Designing a minibinder against RuvC

The target is the crossover junction endodeoxyribonuclease RuvC from Pseudomonadota, an enzyme that cuts Holliday junctions during DNA recombination.

Target sequence: MTFILGIDPGLTRTGWGIISSNGQHISYIKSGTIIPPVVSDISIKLEFLYKSLTEVIQNHEIDECAIEESFVNKNASTSLKLGCARGAILLTLRLAGLEIKEYAAKLVKKTVTGVGNAEKVQVELMVKHLLPKAIVSSADEADALAIAICHSSFQRVKL

Starting sequence of the 65-residue binder: DEDLDDDELFVRFIFRNKSEEDVYELYEFFAKKAEKTDKGSKNYKFYLRKYELFKAYLEKLRRSQ

The two are predicted to dock like this:
């Protein structure tokens, strides 16, 4: 039984989701969204993100972590803010001793929905069918759970 | 269709420990969604494709007992 933490990073909203997997069965454990305070000081947002994610890690058994790969876009400000949030998240995970795997957005979508260009509503629909006990309050949670599900599909190989 | 192997892997992944009854329920769910969705909408193709994949998988299950 492997507990997988999936993370959908963002400075204003970070989704997280935890599932269990034994290579054949996946089950919902818990999910949520980290929403830092609306303030101008980015360092306050990053501290909140660090403390909130640390609490999630401390309150749950987690064996493996999965995060969505960053895609660099033309908006330098947006890319910088996402990079700061990702940096805080990666550092937090590493300080907790967790190994981190990254997955492209297209791969996550294809795994969960069968199509690489799926819309958010289609991802949410399939996540709810794959995890029928899930209590999903936001799209950020659904995206994070989808990342964890994607990770589980690559754990099917047995030695 | 270049995604034939991918479609098989997807269907096997989502139904890997599901009964024939569970497959039938999802097949019916997507059949109803496709029926009630405007054929010009972006979601119609998604629902129809899932219906077709799940229908084919259900038929395969019935032939294998």
């Amino acid at each position: 039984m492997t507990f997988i933490l999936g993370i959908d990073p963002g400075l204003t909203r970070t989704g997280w989701g935890i599932i269990s997997s034994n290579g054949q069965h996946i089950s919902y454990i818990k999910s949520g969204t980290i929403i830092p305070p609306v303030v101008s000081d980015i360092s306050i947002k990053l501290e909140f993100l660090y403390k909130s994610l640390t609490e999630v890690i401390q309150n749950h058994e987690i064996d493996e972590c999965a995060i969505e790969e960053s895609f660099v876009n033309k908006n330098a400000s947006t890319s910088l803010k996402l990079g700061c949030a990702r940096g805080a998240i990666l550092l937090t995970l590493r300080l907790a001793g967790l190994e981190i795997k990254e997955y492209a957005a297209k791969l996550v979508k294809k795994t969960v929905t069968g199509v690489g260009n799926a819309e958010k509503v289609q991802v949410e629909l399939m996540v709810k069918h794959l995890l029928p006990k899930a209590i999903v309050s936001s799209a950020d949670e659904a995206d994070a759970l989808a990342i964890a599900i994607c990770h589980s599909s690559f754990q099917r190989v047995k030695l | 269709d270049e995604d034939l192997d991918d479609d098989e892997l997807f269907v096997r992944f989502i139904f890997r420990n599901k009964s024939e009854e569970d497959v039938y329920e999802l097949y019916e769910f997507f059949a109803k969604k496709a029926e009630k969705t405007d054929k010009g909408s972006k979601n119609y193709k998604f629902y129809l494709r899932k219906y077709e994949l799940f229908k084919a998988y259900l038929e395969k299950l019935r032939r294998s007992q």

The site consists mainly of the target's helices and loop from Lys110 to Leu130, together with the stretches around His25 and Ser153. It mixes nonpolar side chains, such as Leu125 and Met126, with polar groups and accessible backbone. The binder meets it with three helices: the first reaches from target Lys110 to His25, the second lies against Leu125, Met126 and His129, and the third faces Thr113, Val115 and Gln122.

All structures and effects on binding described here are a computational model's best guesses, and none has been measured. Each candidate is made from the best design so far, called the parent sequence, and compared with it. Changes are always in the binder.

Candidate 1. Asp7Gly removes an acidic side chain in helix 1 that has no lasting contact with the target. The change is predicted to destabilize the complex. The binder cannot be placed reliably, so there are no new contacts to inspect. Glycine makes the backbone more flexible, which may weaken the helix.

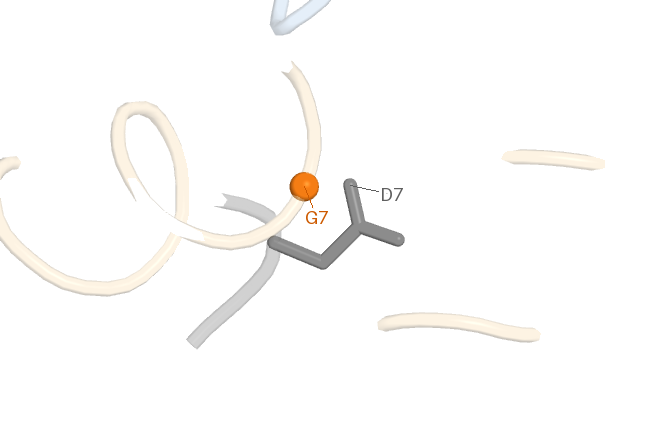
Asp7Gly, with the old residue in gray and the new in orange; target residues, blue in the close-ups, are too distant to appear here. Each close-up shows one of several predicted models, with close polar atoms joined by dashes; some don't hold up in repeat predictions, and the text doesn't count them.

Candidate 2. Ile14Thr alters a helix 1 residue that rests against target Leu130. This candidate underperforms in silico, and its position on the target is uncertain. Threonine is smaller and more polar than isoleucine, so it is probably a poorer partner for leucine.

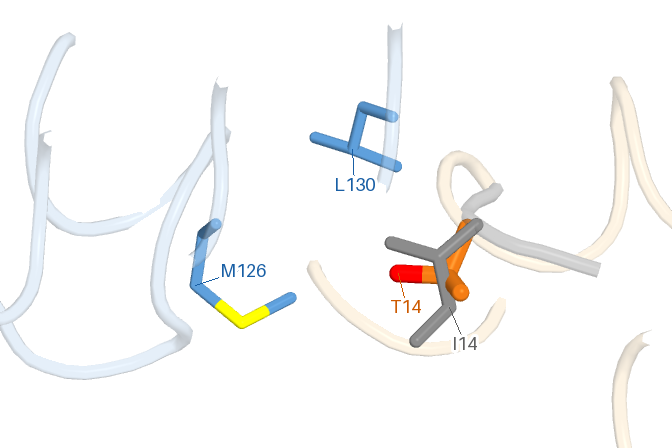
Ile14Thr beside target Met126 and Leu130.

Candidate 3. Lys33Tyr in helix 2 comes together with Asn43Tyr in helix 3. Lys33 has no consistent target partner, while Asn43 hydrogen bonds to target Gln122. The pair is predicted to impair binding. No dependable arrangement of the complex emerges, and this comparison cannot divide the blame between the changes.

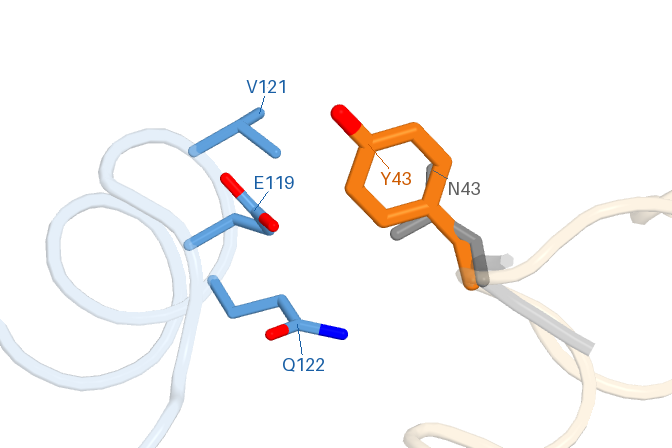
Asn43Tyr with target Glu119, Val121 and Gln122.

Candidate 4. Asn43Tyr now appears alone, again replacing the amide that bonds to target Gln122. It is inferior by the score, with the binding geometry unresolved. In this parent sequence, the bulky ring apparently does not make up for the small polar side chain it replaces.

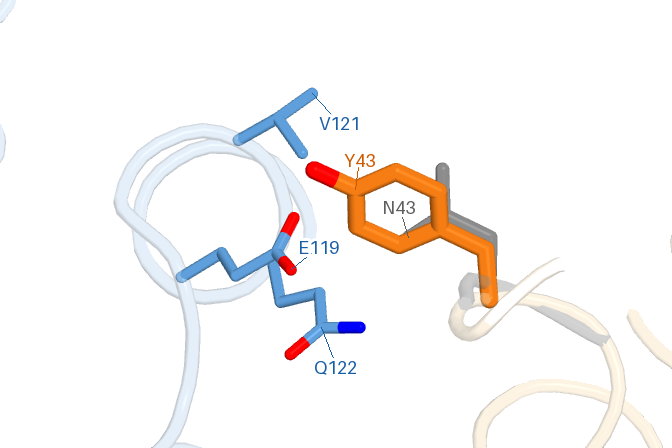
Asn43Tyr laid onto the earlier design's pose, near target Glu119, Val121 and Gln122.

Candidate 5. Tyr47Leu replaces a helix 3 ring that only grazes target Leu125. The change is predicted to be damaging, and the model finds no convincing placement. So slight a contact hardly explains the result, though the ring may help hold the binder's own helices together.

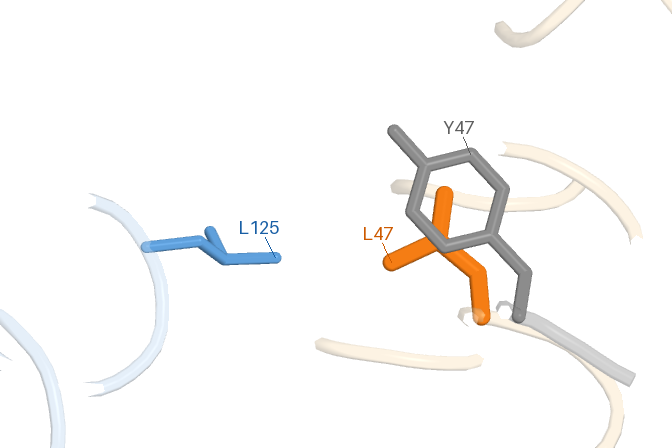
Tyr47Leu next to target Leu125.

Candidate 6. Asn17Leu changes a helix 1 residue that lies against target His25 and hydrogen bonds to it. The candidate is predicted to improve binding and becomes the parent sequence. Leu17 contacts target Ile26 instead. Binder Lys18 gains a hydrogen bond to the backbone of target His129 and contact with Leu130, while binder Arg16 loses its bond to the backbone of target Gln24. Pairing leucine with isoleucine plausibly buries nonpolar surface that is worth more than the polar contacts given up.

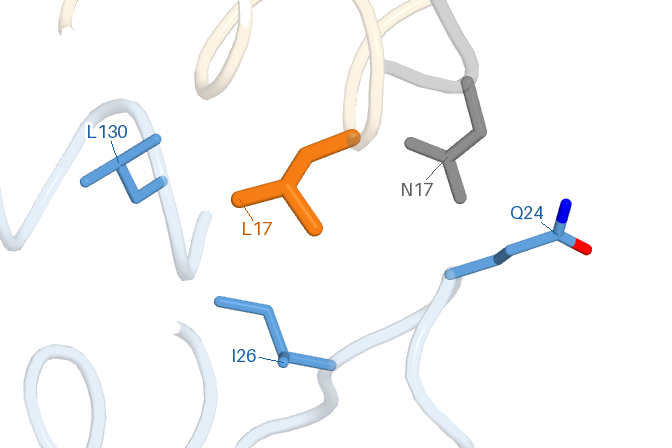
Asn17Leu, with the old binder laid onto the new pose, among target Gln24, Ile26 and Leu130.

Candidate 7. Lys33Tyr is combined with Phe46Trp. Lys33 makes no regular target contact, whereas Phe46 in helix 3 sits against target Thr113, Val115 and Gln122. The combination underperforms in silico. Without a trustworthy structure or a separate test of either change, the cause stays open.

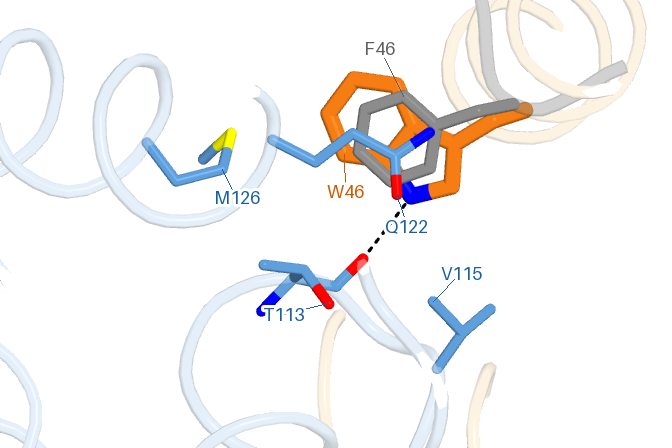
Phe46Trp with target Thr113, Val115, Gln122 and Met126.

Candidate 8. Arg16Tyr and Tyr47Phe alter two lightly engaged residues. Arg16 in helix 1 brushes target Gly23, Gln24, Ser152 and Ser153, and Tyr47 in helix 3 brushes target Leu125. Together they are predicted to destabilize the complex, leaving the binder's placement in doubt. The loss of either arginine's flexible, charged side chain or the hydroxyl at position 47 could be responsible.

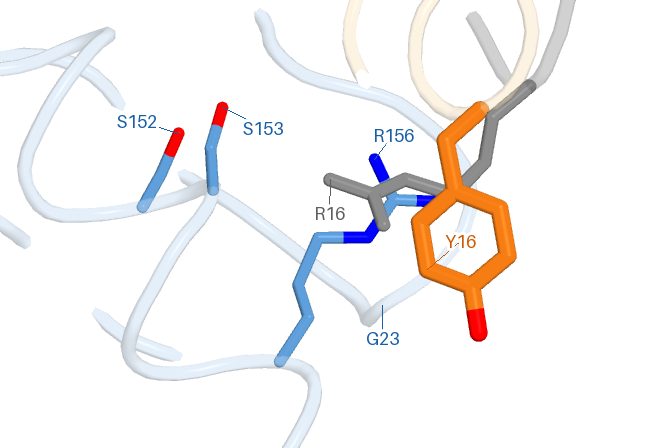
Arg16Tyr near target Gly23, Ser152, Ser153 and Arg156.

Candidate 9. Val11Leu enlarges a helix 1 residue with no persistent target contact. By the score, the result is inferior. Leu11 does not engage the target either, so the contacts offer no explanation. Leucine usually suits a helix better than valine, but that tendency is evidently not enough here.

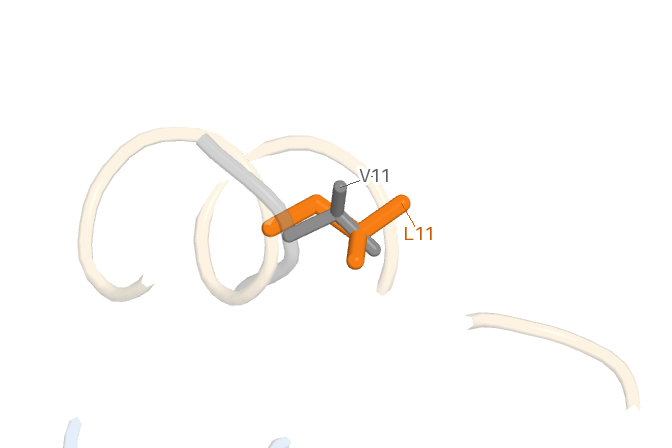
Val11Leu, with no target residue near enough to draw.

Candidate 10. Asn43Tyr and Phe46Trp are made together in helix 3, where Asn43 bonds to target Gln122 and Phe46 touches target Thr113, Val115 and Gln122. The pair is predicted to stabilize the complex, and both changes are carried forward. Tyr43 hydrogen bonds to target Glu119 and lies against Val121 and Gln122. Trp46 keeps the old ring's partners, adds target Leu125 and Met126, and hydrogen bonds to the backbone of Thr113, something a phenylalanine side chain cannot do. Elsewhere, binder Arg16 gains a bond to the backbone of target Ser152, and binder Phe30 loses contact with target Leu125. Both changes appear in earlier losing candidates, so the two rings, about a helical turn apart, may fit best together. This remains an inference, because the earlier Tyr43 candidates lack Leu17 and the earlier Trp46 candidate also carries Tyr33.

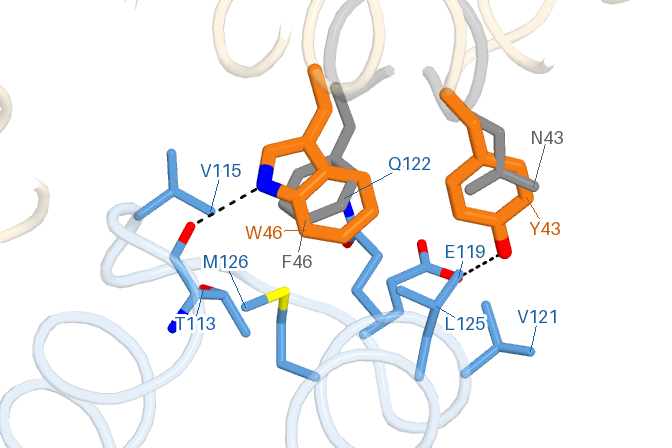
Asn43Tyr and Phe46Trp with target Thr113, Val115, Glu119, Val121, Gln122, Leu125 and Met126.

Candidate 11. Asp6Glu lengthens a helix 1 residue that lies against target Lys110 and forms a salt bridge with it. This is predicted to impair binding. Glu6 keeps both interactions, so the contacts do not account for the difference. Possibly the longer side chain costs more entropy to hold in place.

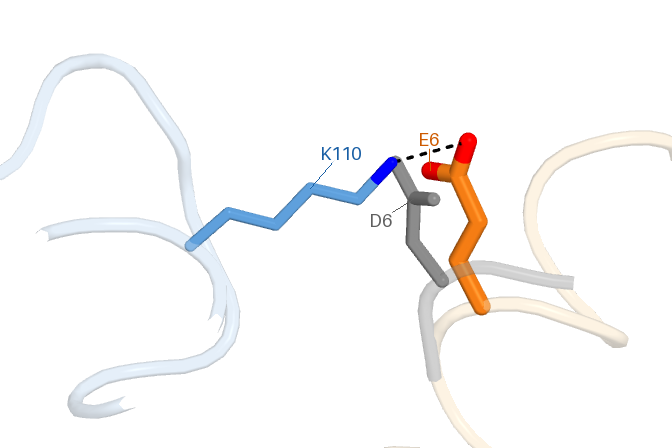
Asp6Glu beside target Lys110.

Candidate 12. Asp7Gly is applied to the current parent sequence, in which Asp7 still lacks a stable target partner. The candidate underperforms in silico. Gly7 gains no partner, and binder Phe10 loses contact with target Met126. Binder Arg16 and Lys18 also lose hydrogen bonds to the backbone of target Gly23 and His129, respectively. These distant losses would fit a loosening of helix 1.

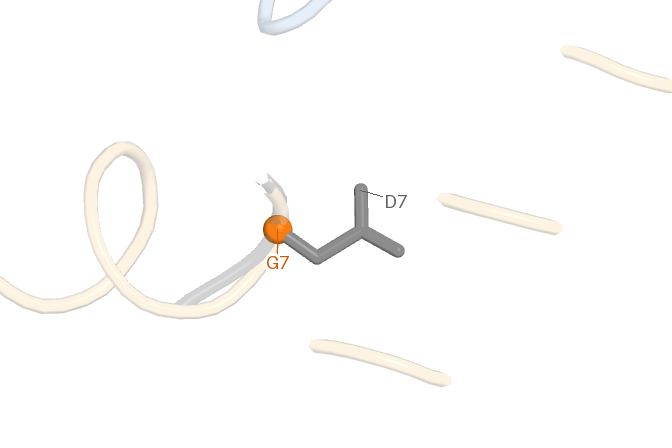
Asp7Gly, with no target residue within drawing range.

Candidate 13. Val11Leu is made in the same parent sequence, where Val11 has no sustained contact with the target. It is predicted to be damaging. Leu11 remains unengaged, and binder Arg16 loses its bond to the backbone of target Gly23. Altered packing within the binder might explain both results at this position.

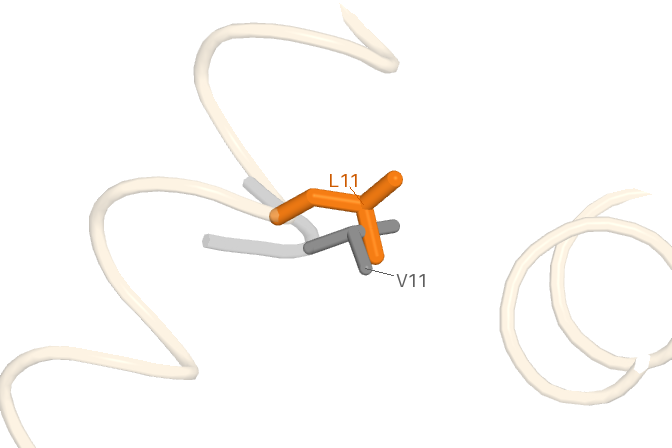
Val11Leu, too far from the target for any of its residues to appear.

Candidate 14. Phe13Met replaces a helix 1 ring that contacts target Thr111, Ile149 and Ser153. This candidate outperforms the parent sequence in silico and takes its place. Met13 retains those partners and also reaches target Val112 and Leu130. Binder Leu9 picks up target Lys110 and Phe154, and binder Leu17 picks up target Ser152. In exchange, binder Ile14 leaves target Leu130, and the bonds from binder Arg16 and Lys18 to the backbone of target Gly23 and His129 disappear. Flexible methionine may follow this surface more closely than a rigid ring, letting the helix resettle.

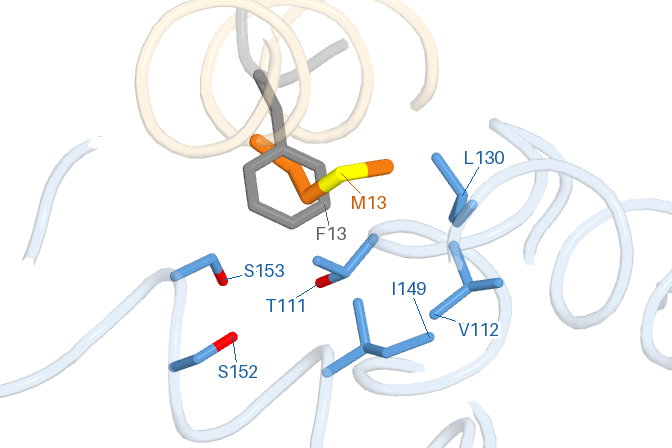
Phe13Met among target Thr111, Val112, Leu130, Ile149, Ser152 and Ser153.

Candidate 15. Asp22Glu lengthens an acidic residue in helix 2 that has no settled target contact. The change is predicted to be advantageous and is kept. Glu22 just reaches target His25, and binder Trp46 regains close contact with target Thr113. These small differences explain little, although glutamate's greater preference for helices may contribute.

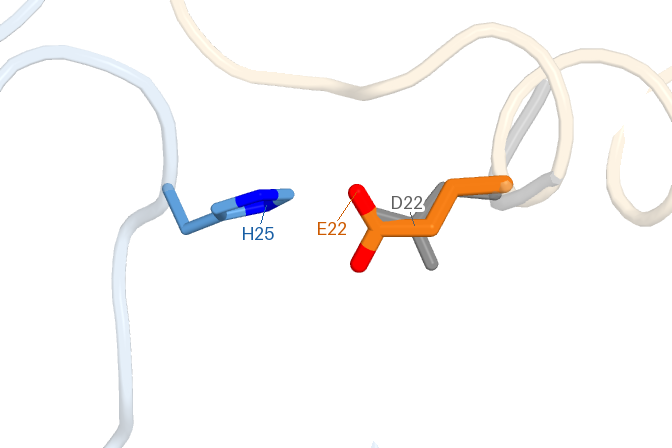
Asp22Glu near target His25.

Candidate 16. Tyr43Arg replaces the helix 3 ring that hydrogen bonds to target Glu119 and lies across Glu119, Val121 and Gln122. It is predicted to impair binding severely. Arg43 only skims Glu119 and Val121. Binder Leu9 loses target Phe154 and binder Met13 loses target Ile149 and Ser153, although binder Lys18 recovers its bond to the backbone of target His129. Arginine might be expected to pair with glutamate, but no salt bridge appears. In this parent sequence, the ring's broad contact seems to matter more than complementary charge.

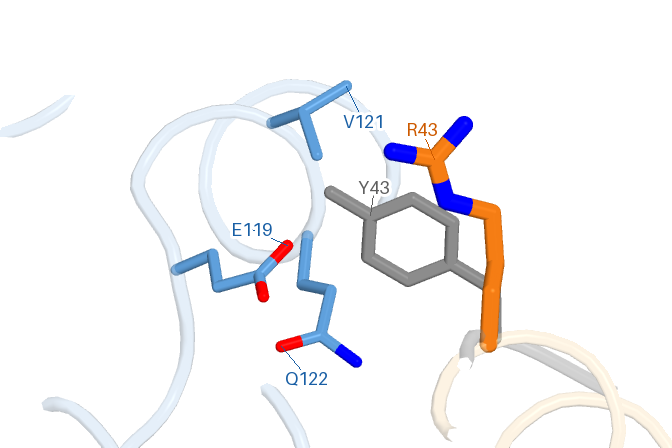
Tyr43Arg with target Glu119, Val121 and Gln122.

Candidate 17. Asp7Gly removes a side chain from a position that now lightly touches target Gly114. The candidate is inferior by the score. Gly7 keeps the same faint contact, which again suggests a cost within the binder's helix.

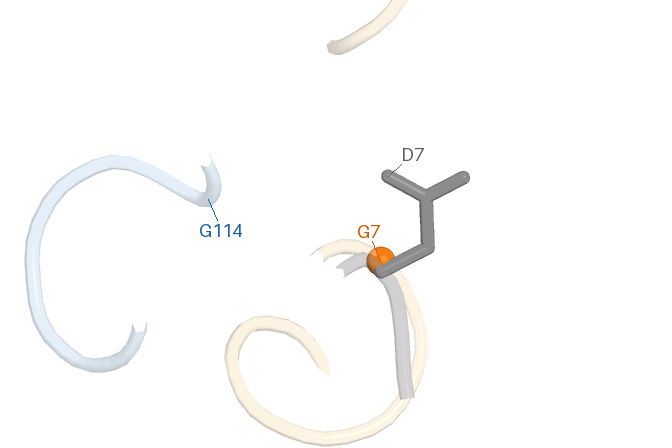
Asp7Gly beside target Gly114.

The best design is candidate 15, which carries Phe13Met, Asn17Leu, Asp22Glu, Asn43Tyr and Phe46Trp. It far outperforms the starting design in silico, and its interface is predicted with confidence.

Final sequence: DEDLDDDELFVRMIFRLKSEEEVYELYEFFAKKAEKTDKGSKYYKWYLRKYELFKAYLEKLRRSQ

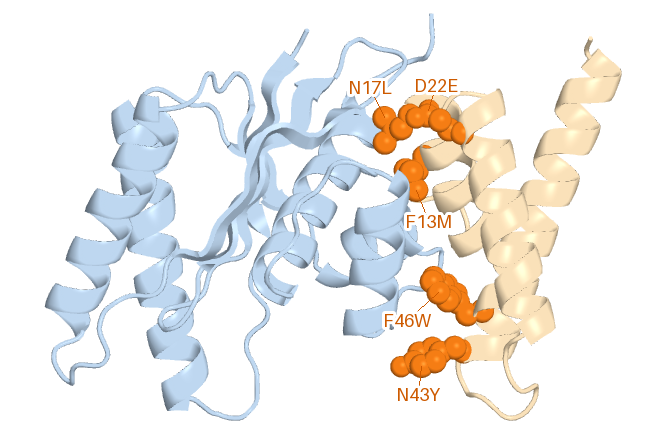
The whole final complex, with the target in pale blue, the binder in pale orange and the side chains that differ from the start as orange spheres.

Against this target, the predictions favor a nonpolar face on binder helix 1. Leu9 meets target Lys110, Thr111 and Phe154, and Phe10 covers target Val112 to Gly114 and Met126. A flexible methionine at position 13 spans target Thr111, Leu130 and Ile149, while leucine at position 17 suits target Ile26. Polar contacts flank this face: the short Asp6 forms a salt bridge with target Lys110, and Arg16 and Lys18 bond to the target backbone at Ser153 and Leu130.

On helix 2, the favored design keeps nonpolar Leu26, Phe29 and Phe30 over the target's Leu125, Met126 and His129 patch, with glutamate preferred to aspartate at position 22. On helix 3, the predictions favor Tyr43 and Trp46 together. These rings both cover surface and make hydrogen bonds, to target Glu119 and the Thr113 backbone, respectively. Binder Lys42 adds a salt bridge to the same glutamate, and Lys50 a hydrogen bond to the same stretch of backbone.

The predictions argue most strongly against arginine at binder position 43. They also disfavor glutamate at 6, glycine at 7, leucine at 11 or 47, and threonine at 14, so even residues with little target contact deserve care. Tyrosine at 16 or 33 and phenylalanine at 47 appear only in losing pairs, which leaves their individual effects unknown.